Client: The target is a sigma factor-like helix-turn-helix DNA-binding protein from Streptomyces lydicus, with this sequence: MTASLGYTAFRLLYEDVYLTYAERRLGDRQAASGAVLAAFGALSAVWGEVLSSSSPAAIAWQVLDHAVCAGRPECGTAQGVDALRDVLPAEQADAVLIHRCMGMSVREAAALMGIEESTLAALLRMAERNLPRG

The starting minibinder is: SSEKELEELEERIKKALKKVSKLREKENVIAREKFKEIARKIIEIQQGMARGENPNAIEELKEVLKELRELKKMLEQ

Folding the sequences together gives this model.
Amino acid sequence: MTASLGYTAFRLLYEDVYLTYAERRLGDRQAASGAVLAAFGALSAVWGEVLSSSSPAAIAWQVLDHAVCAGRPECGTAQGVDALRDVLPAEQADAVLIHRCMGMSVREAAALMGIEESTLAALLRMAERNLPRG
Amino acid sequence: SSEKELEELEERIKKALKKVSKLREKENVIAREKFKEIARKIIEIQQGMARGENPNAIEELKEVLKELRELKKMLEQ
């Protein structure tokens, strides 16, 4: 009925960062807002299971990615909007976007994605090898 | 009962958290970082409660409420 304390804290902690990420992925502020709203709606429906999991952040991150993917325009080519995913595997693209484009620290980016800092650092190193040289 | 005490405490914390979140819209780096710290602590306490692993949850939540009240006071100056 009313949102739990844990859900409320999680949403207040991450909603703005989720909006920034979604806007960078979708290139459209309204589409980003819709994706984030859908993601938190889905999380609310299963919050007890999310909270009991090993990593609520990791589950929430996957739910957000699904909502963002569903919000991408099918017919329109948004050149350069989701360019990192055109050239990098999804996790590497996200690591670069969050850390380098959005300016989040390795620690904060890892927490956001629900992964270890060492895993994020490895993703960034792999992305550096895979990025085209300008 | 302690179940009612917990529920009432959680509702008071939720209300305080929402209030502080609105107040921190005024850009204050120190307050923003403290808010994040408190929110993460709440999630950890709630996760421990969900797993049956936190016998001190009520005392920890009371400390969280105190921290939120102190942050609110700082932001209202």

Consultant: All structures and binding outcomes here are computed predictions, not measurements.

Client: The first variant combines Lys36Arg and Ile42Tyr in binder helix 2. Lys36 touches target Leu13 and forms a salt bridge with target Glu108, while Ile42 rests on target Leu5 and Ala9. What happens?

Consultant: The pair is predicted to destabilize the complex severely, and no reliable binding pose emerges. Arginine keeps the charge, so the bulky tyrosine is the likelier culprit, though neither substitution is isolated. The starting design remains the parent, the design that variants are built on and compared with.

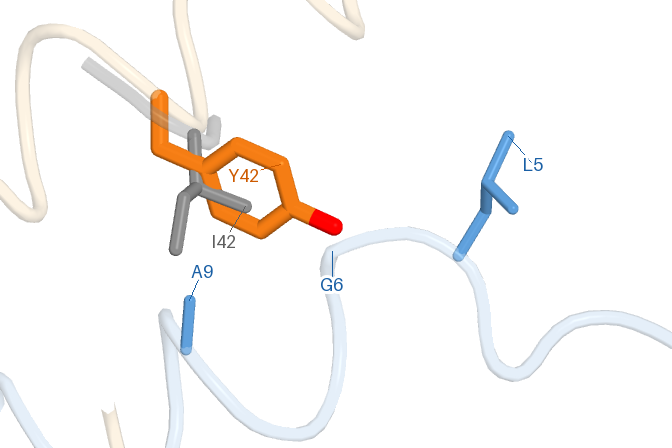
Ile42Tyr near target Leu5, Gly6 and Ala9, with the old side chain gray, the new one orange and target residues blue. Dashes in these pictures mark polar contacts in a single prediction; the text counts only contacts that most of the models share.

Client: What about Ile42Tyr with Gln46Met? Binder Gln46 touches target Leu5, Gly6 and Leu51 and hydrogen-bonds to the Gly6 backbone.

Consultant: Predicted affinity falls sharply, again without a trustworthy pose. Tyrosine may crowd the target helix, and methionine's side chain cannot make that hydrogen bond. Either could be responsible.

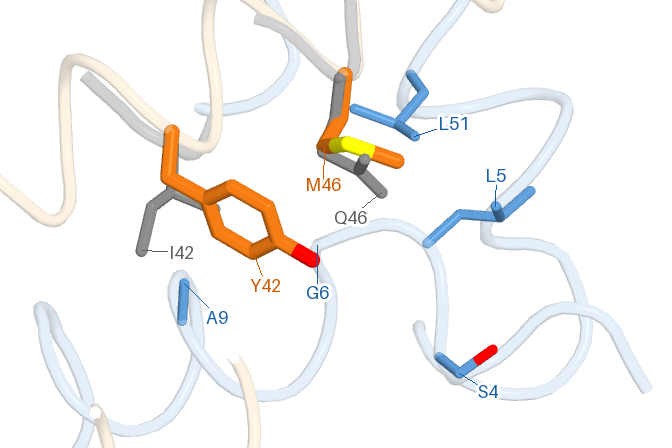
Gln46Met and Ile42Tyr beside target Leu5, Gly6, Ala9 and Leu51.

Client: In binder helix 1, Glu10 touches target Leu5. Lys14 touches target Leu5 and Thr8 and hydrogen-bonds to the target's Ala3 backbone. How do Glu10Arg and Lys14Val fare?

Consultant: They are predicted to be harmless but no help, so the parent stays. Arg10 only grazes target Leu5, Val14 keeps just its Leu5 contact, and binder Gln46 loses its bond to target Gly6. These losses leave the unchanged outcome unexplained.

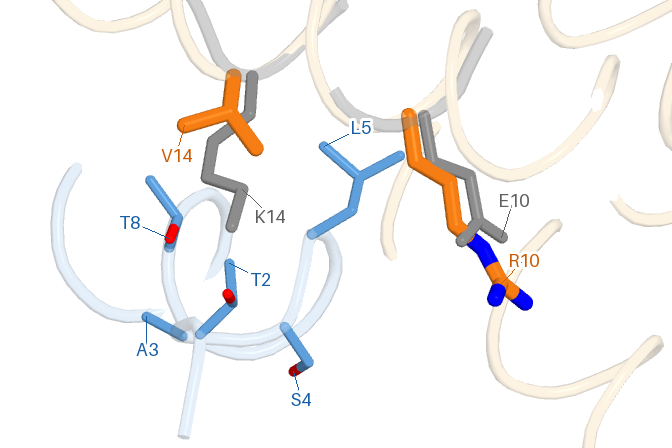
Lys14Val and Glu10Arg near target Ala3, Leu5 and Thr8.

Client: Next come Leu17Tyr and Gln47Trp. Binder Leu17 lies against target Ala9 and Leu12. Binder Gln47 touches target Leu51 and Pro56 and hydrogen-bonds to the target backbone at Leu51 and Ser53.

Consultant: This variant underperforms in silico. Tyr17 keeps the same neighbors. Trp47 adds target Ser54 and retains the Ser53 bond, but loses the one to Leu51. One or both large rings may fit awkwardly.

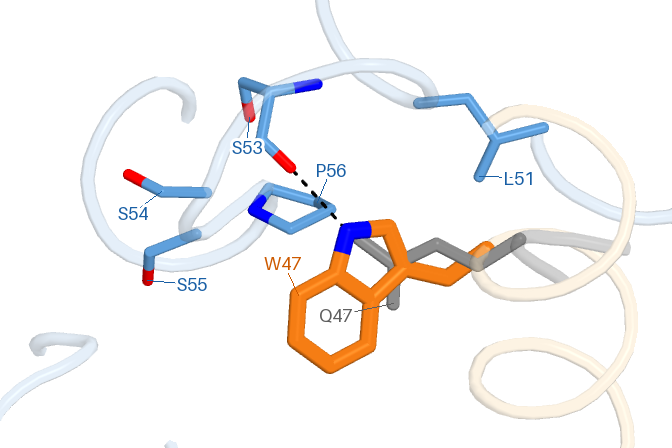
Gln47Trp beside target Leu51, Ser53, Ser54 and Pro56.

Client: And Lys18Met, where the binder's lysine leans on target Thr8?

Consultant: Predicted affinity holds level, and the substitution is not kept. Methionine touches the same threonine, while binder Lys14 gains a hydrogen bond to target Thr2. The contact probably depends on the side chain's greasy stem more than its charge.

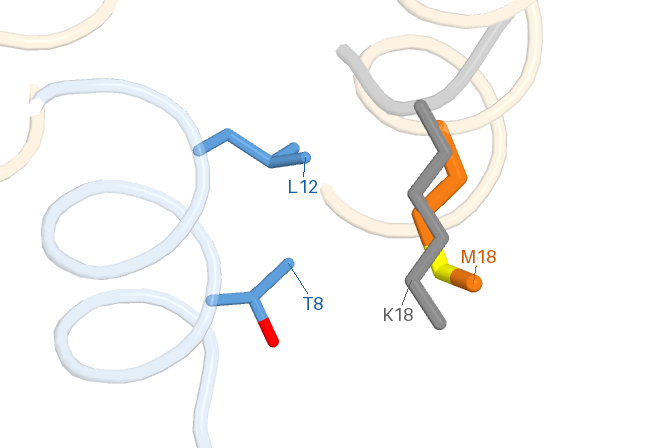
Lys18Met near target Thr8 and Leu12.

Client: Suppose Glu10Ile, at the contact with target Leu5, is paired with Gln47Lys, at the two bonds to the target backbone?

Consultant: Together they are predicted to be harmful. Ile10 touches target Thr2 as well as Leu5, but binder Lys14 leaves target Thr8. Lys47 still meets target Leu51 and Pro56 yet makes neither hydrogen bond, a plausible cost that this pair cannot isolate.

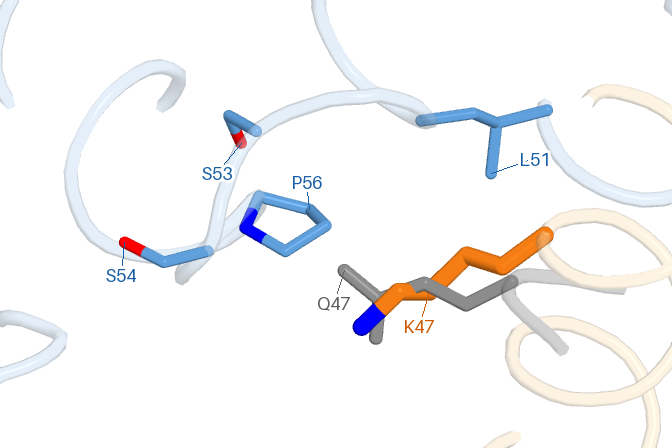
Gln47Lys beside target Leu51, Ser53 and Pro56.

Client: What does Ile42Thr do alone, at the position facing target Leu5 and Ala9?

Consultant: It is predicted to stabilize the complex, and this variant becomes the parent. Threonine keeps both contacts, although binder Leu17 loses touch with target Leu12. The contacts show no obvious gain. A smaller branched side chain may simply sit more comfortably against the target helix, which would also fit the tyrosine results.

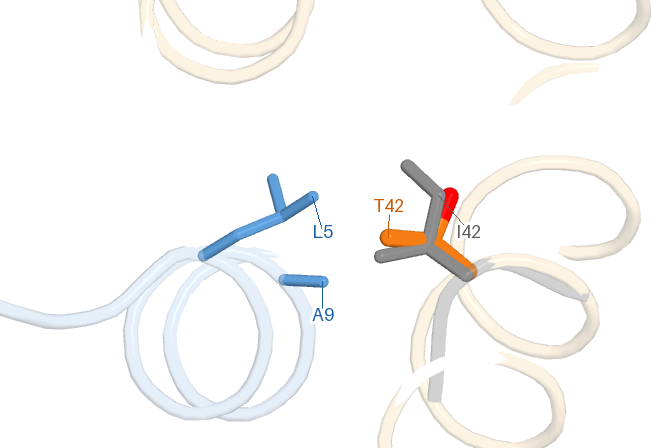
Ile42Thr against target Leu5 and Ala9.

Client: Now Lys14Glu with Ala39Leu. Lys14 has been contacting target Ala3, Leu5 and Thr8, and binder Ala39 touches only target Leu13.

Consultant: Predicted affinity rises, and both substitutions join Thr42 in the parent. Glu14 gives up target Ala3 and Leu5 but hydrogen-bonds to Thr8. Leu39 spans target Ala9, Leu12 and Leu13. Elsewhere, binder Arg24 gains a salt bridge with target Asp16, while binder Phe35 leaves target Leu12. Fuller coverage of the hydrophobic patch is an appealing explanation, but the new polar contacts may contribute too.

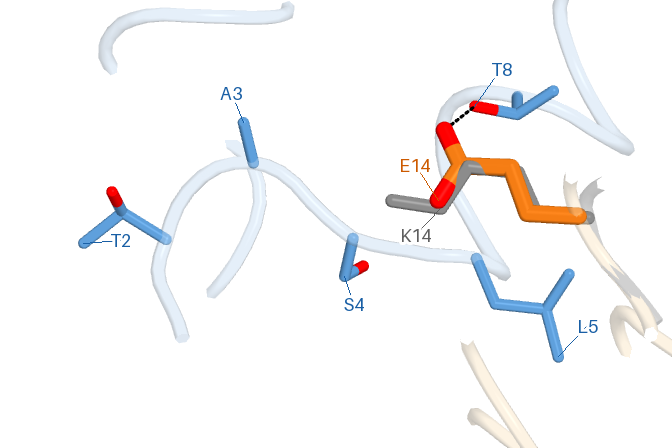
Lys14Glu near target Ala3, Leu5 and Thr8.

Client: How about Gln47His, replacing the glutamine that bonds to the target backbone at Leu51 and Ser53?

Consultant: It is predicted to be neutral, so the parent keeps glutamine. Histidine retains the Ser53 bond and the packing against target Leu51 and Pro56. Only its bond to Leu51 is missing, which suggests that this one is dispensable.

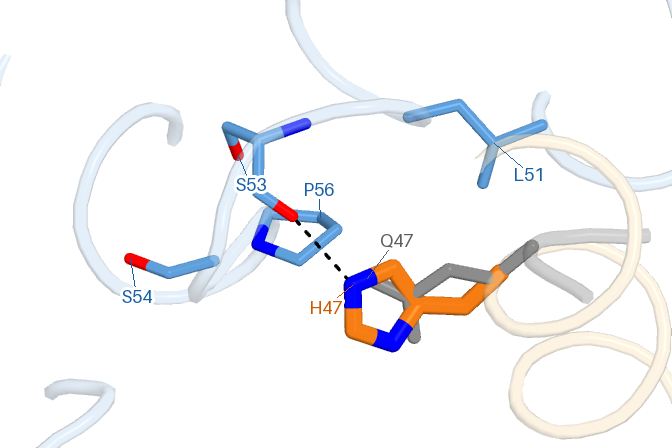
Gln47His beside target Leu51, Ser53 and Pro56.

Client: Take Leu17Asn and Gln46Glu. Binder Leu17 now touches only target Ala9, and Gln46 sits among target Leu5, Gly6 and Leu51.

Consultant: The variant underperforms badly in silico. Asn17 shifts to target Leu12. Glu46 still shows a bond to the target's Gly6 backbone but loses Leu5. Binder Ile13 also leaves target Leu5, and binder Glu14 leaves target Thr8. Placing a polar group and a charge against largely nonpolar surface probably costs too much in lost hydration.

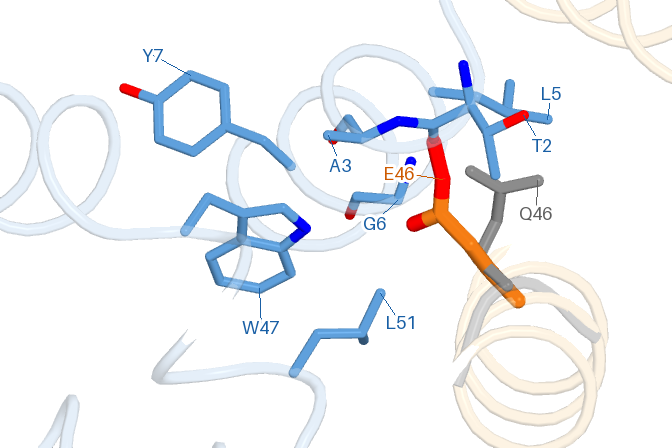
Gln46Glu near target Leu5, Gly6 and Leu51.

Client: What of Leu39Ile with Arg51Tyr? Leu39 covers target Ala9, Leu12 and Leu13, while binder Arg51 touches target Ser52 and bonds to the target's Ser53 backbone.

Consultant: Predicted affinity drops steeply. Ile39 keeps all those neighbors, but Tyr51 retains only target Ser52, and binder Gln47 loses its bond to target Leu51. A weaker hold on the serine loop may be the cause, though isoleucine's different branching could also matter.

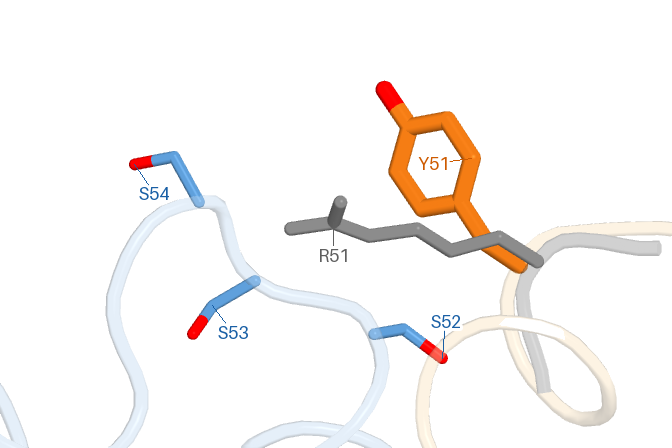
Arg51Tyr beside target Ser52, Ser53 and Ser54.

Client: And Lys36Asp? In this parent, the lysine's only steady contact is target Leu13.

Consultant: That is predicted to destabilize the complex. Aspartate still touches Leu13, but the salt bridge from binder Arg24 to target Asp16 disappears. A short acid is probably a poorer cover for leucine, and its charge may be unwelcome with target Glu108 in the vicinity.

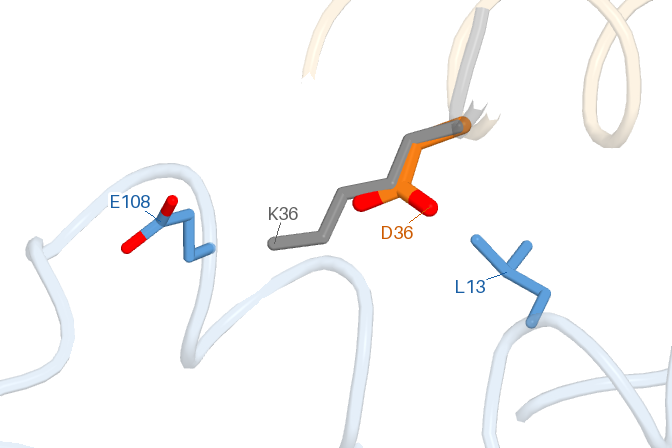
Lys36Asp near target Leu13 and Glu108.

Client: The next variant pairs Gln47His, at the target's Leu51 and Ser53 backbone, with Arg69Glu. Arg69, in binder helix 3, has no lasting contact with the target.

Consultant: This one outperforms the parent in silico, and both substitutions are carried forward. His47 behaves as before, and Glu69 makes no steady contact either. Binder Glu10, however, now touches target Met1 and hydrogen-bonds to both the side chain and backbone of target Thr2. Since histidine alone is neutral, the predicted gain seems to require Glu69, alone or with His47. The contacts do not show how it acts.

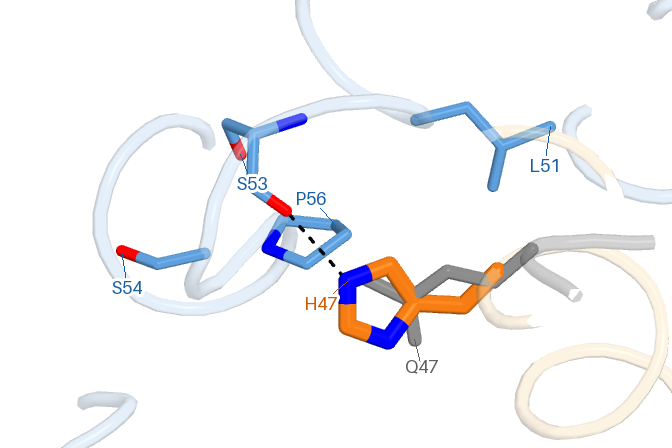
Gln47His alongside target Leu51, Ser53, Ser54 and Pro56.

Client: What happens with Leu39Tyr and Gln46Met? Leu39 spans target Ala9, Leu12 and Leu13. Gln46 now touches target Met1 as well as Leu5, Gly6 and Leu51.

Consultant: They are predicted to be very harmful. Tyr39 loses target Ala9, and Met46 loses target Met1 and the bond to the Gly6 backbone. Binder Glu10 also drops its bond to the target's Thr2 backbone. The ring may fit the patch poorly, while methionine offers packing without glutamine's polar anchor.

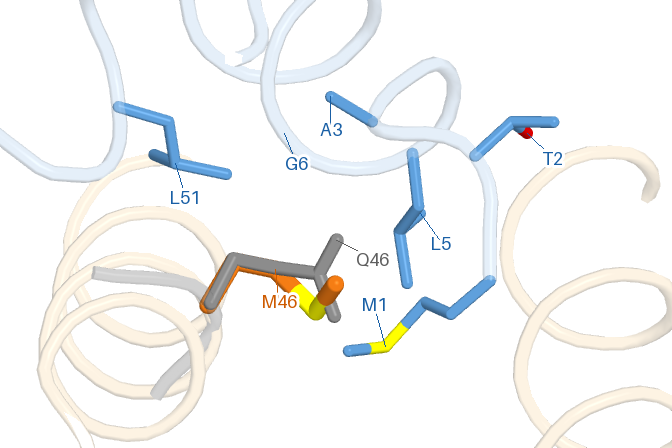
Gln46Met among target Met1, Leu5, Gly6 and Leu51.

Client: Consider Gln46Asp at that same site, together with Ala50Leu. Binder Ala50 lies against target Leu51 and Ser52.

Consultant: A large fall in affinity is predicted. Asp46 hydrogen-bonds to target Ser4 and the Gly6 backbone but no longer reaches Met1 or Leu5. Leu50 keeps only target Leu51, and binder Glu10 lets go of target Met1 and Thr2. Hydrogen bonds alone seem insufficient here, and the larger residue at 50 may push the partners apart.

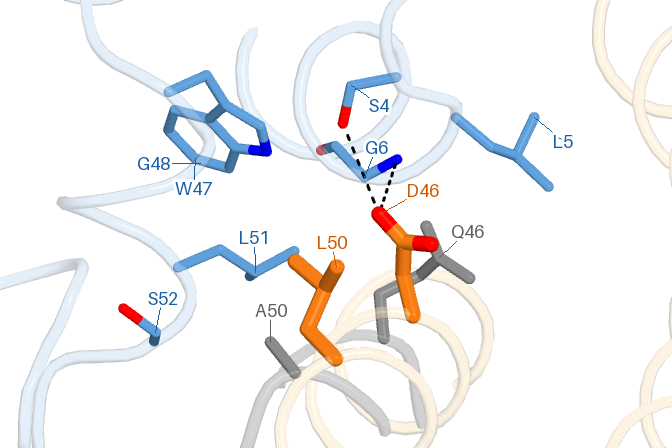
Gln46Asp and Ala50Leu near target Ser4, Gly6, Leu51 and Ser52.

Client: What about Leu61Arg in binder helix 3, where the leucine just brushes target Leu5?

Consultant: It underperforms in silico. Arg61 has no steady target contact, and binder Glu10 again loses target Met1 and Thr2. The effect may be indirect, with leucine supporting the helices that form the binding face.

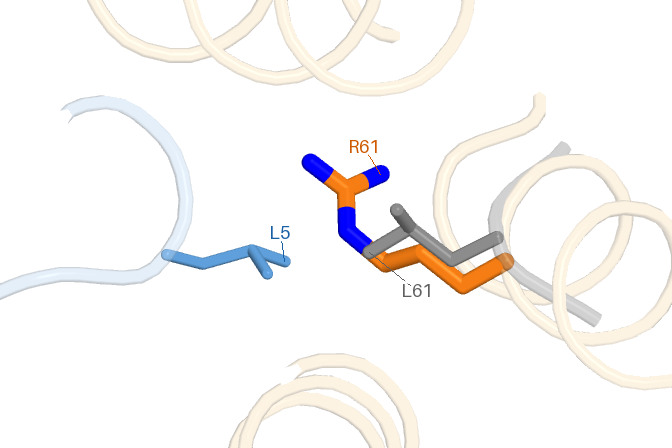
Leu61Arg near target Leu5.

Client: And His47Glu? The histidine touches target Leu51 and Pro56 and bonds to the target's Ser53 backbone.

Consultant: Predicted affinity falls. Glutamate keeps the packing but loses the bond, and binder Glu10's contacts with target Met1 and Thr2 vanish. The loop probably offers a backbone carbonyl, to which glutamine or histidine can donate a hydrogen bond but a carboxylate cannot.

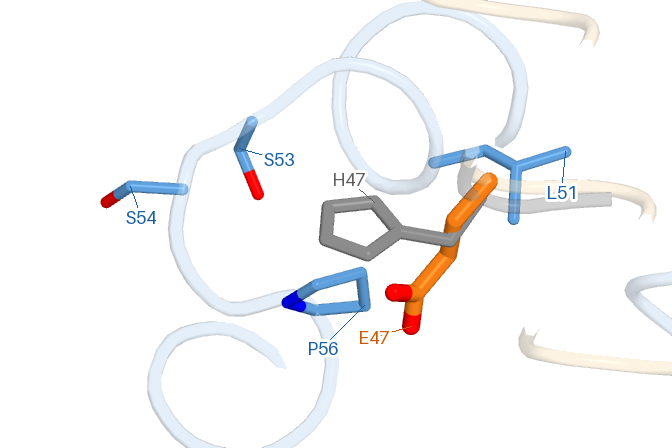
His47Glu beside target Leu51, Ser53 and Pro56.

Client: How do Leu17Trp and Ala50Met fare? Leu17 touches target Ala9, and Ala50 touches target Leu51 and Ser52.

Consultant: They are predicted to destabilize the complex greatly. Trp17 spreads over target Leu5, Thr8 and Ala9, and Met50 meets target Met1, Gly48 and Leu51. Yet binder Glu10 loses its bonds to target Thr2, and binder Glu14 loses one to target Ser4. The added bulk probably shifts the binder, so broader contact need not mean a better fit.

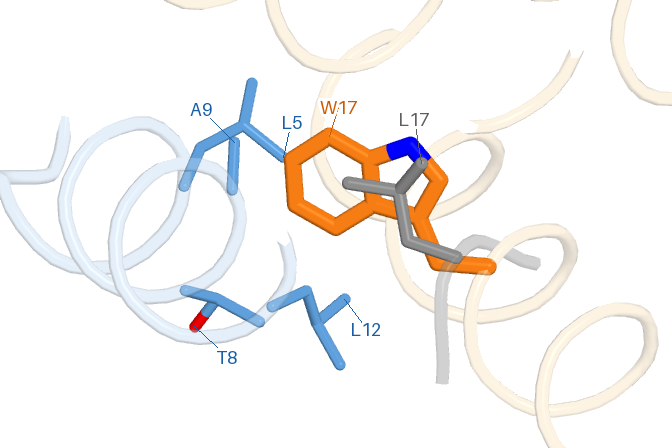
Leu17Trp near target Leu5, Thr8, Ala9 and Leu12.

Client: Which design comes out best overall?

Consultant: The one carrying Lys14Glu, Ala39Leu, Ile42Thr, Gln47His and Arg69Glu. It far outperforms the starting design in silico, with a confidently predicted interface. Its sequence is: SSEKELEELEERIEKALKKVSKLREKENVIAREKFKEILRKTIEIQHGMARGENPNAIEELKEVLKELEELKKMLEQ

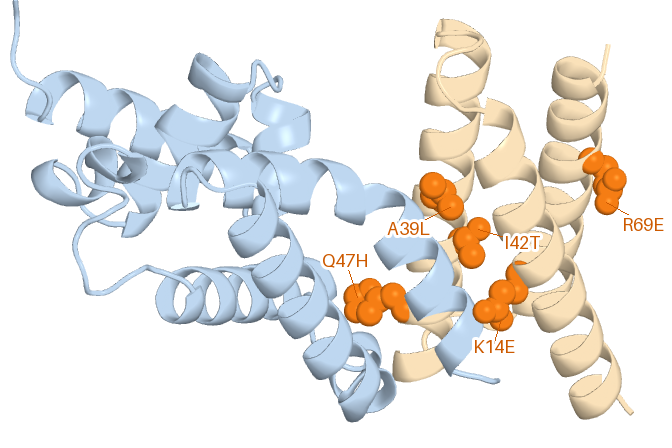
The final complex, with the target pale blue, the binder pale orange and side chains that differ from the start as orange spheres.

Client: So what does this target want from a binder?

Consultant: The predictions favor modest-sized side chains over the hydrophobic stripe of target Leu5, Ala9, Leu12 and Leu13. Binder Ile13, Leu17, Leu39 and Ile43 cover it, with threonine preferred to isoleucine at 42. Near target Leu51, they favor a neutral glutamine at binder position 46, which combines packing with a bond to the target's Gly6 backbone, and a small alanine at 50. Every variant changing either is predicted to be far weaker, though each also carries a second substitution.

At the edges, the favored design uses hydrogen bonds. Binder His47 and Arg51 engage the target's serine loop backbone, with glutamine a comparable choice at 47. Binder Glu10 and Glu14 engage target Thr2, Ser4 and Thr8, although those binder positions tolerate some change, as does 18. Away from the main contacts, the predictions favor keeping binder Leu61 and including Glu69 alongside His47.

They argue against acids at binder positions 36 and 47. Less certainly, because the evidence comes from paired substitutions, they disfavor acids or methionine at 46, aromatic rings at 17, 39, 42, 47 and 51, and extra bulk at 50.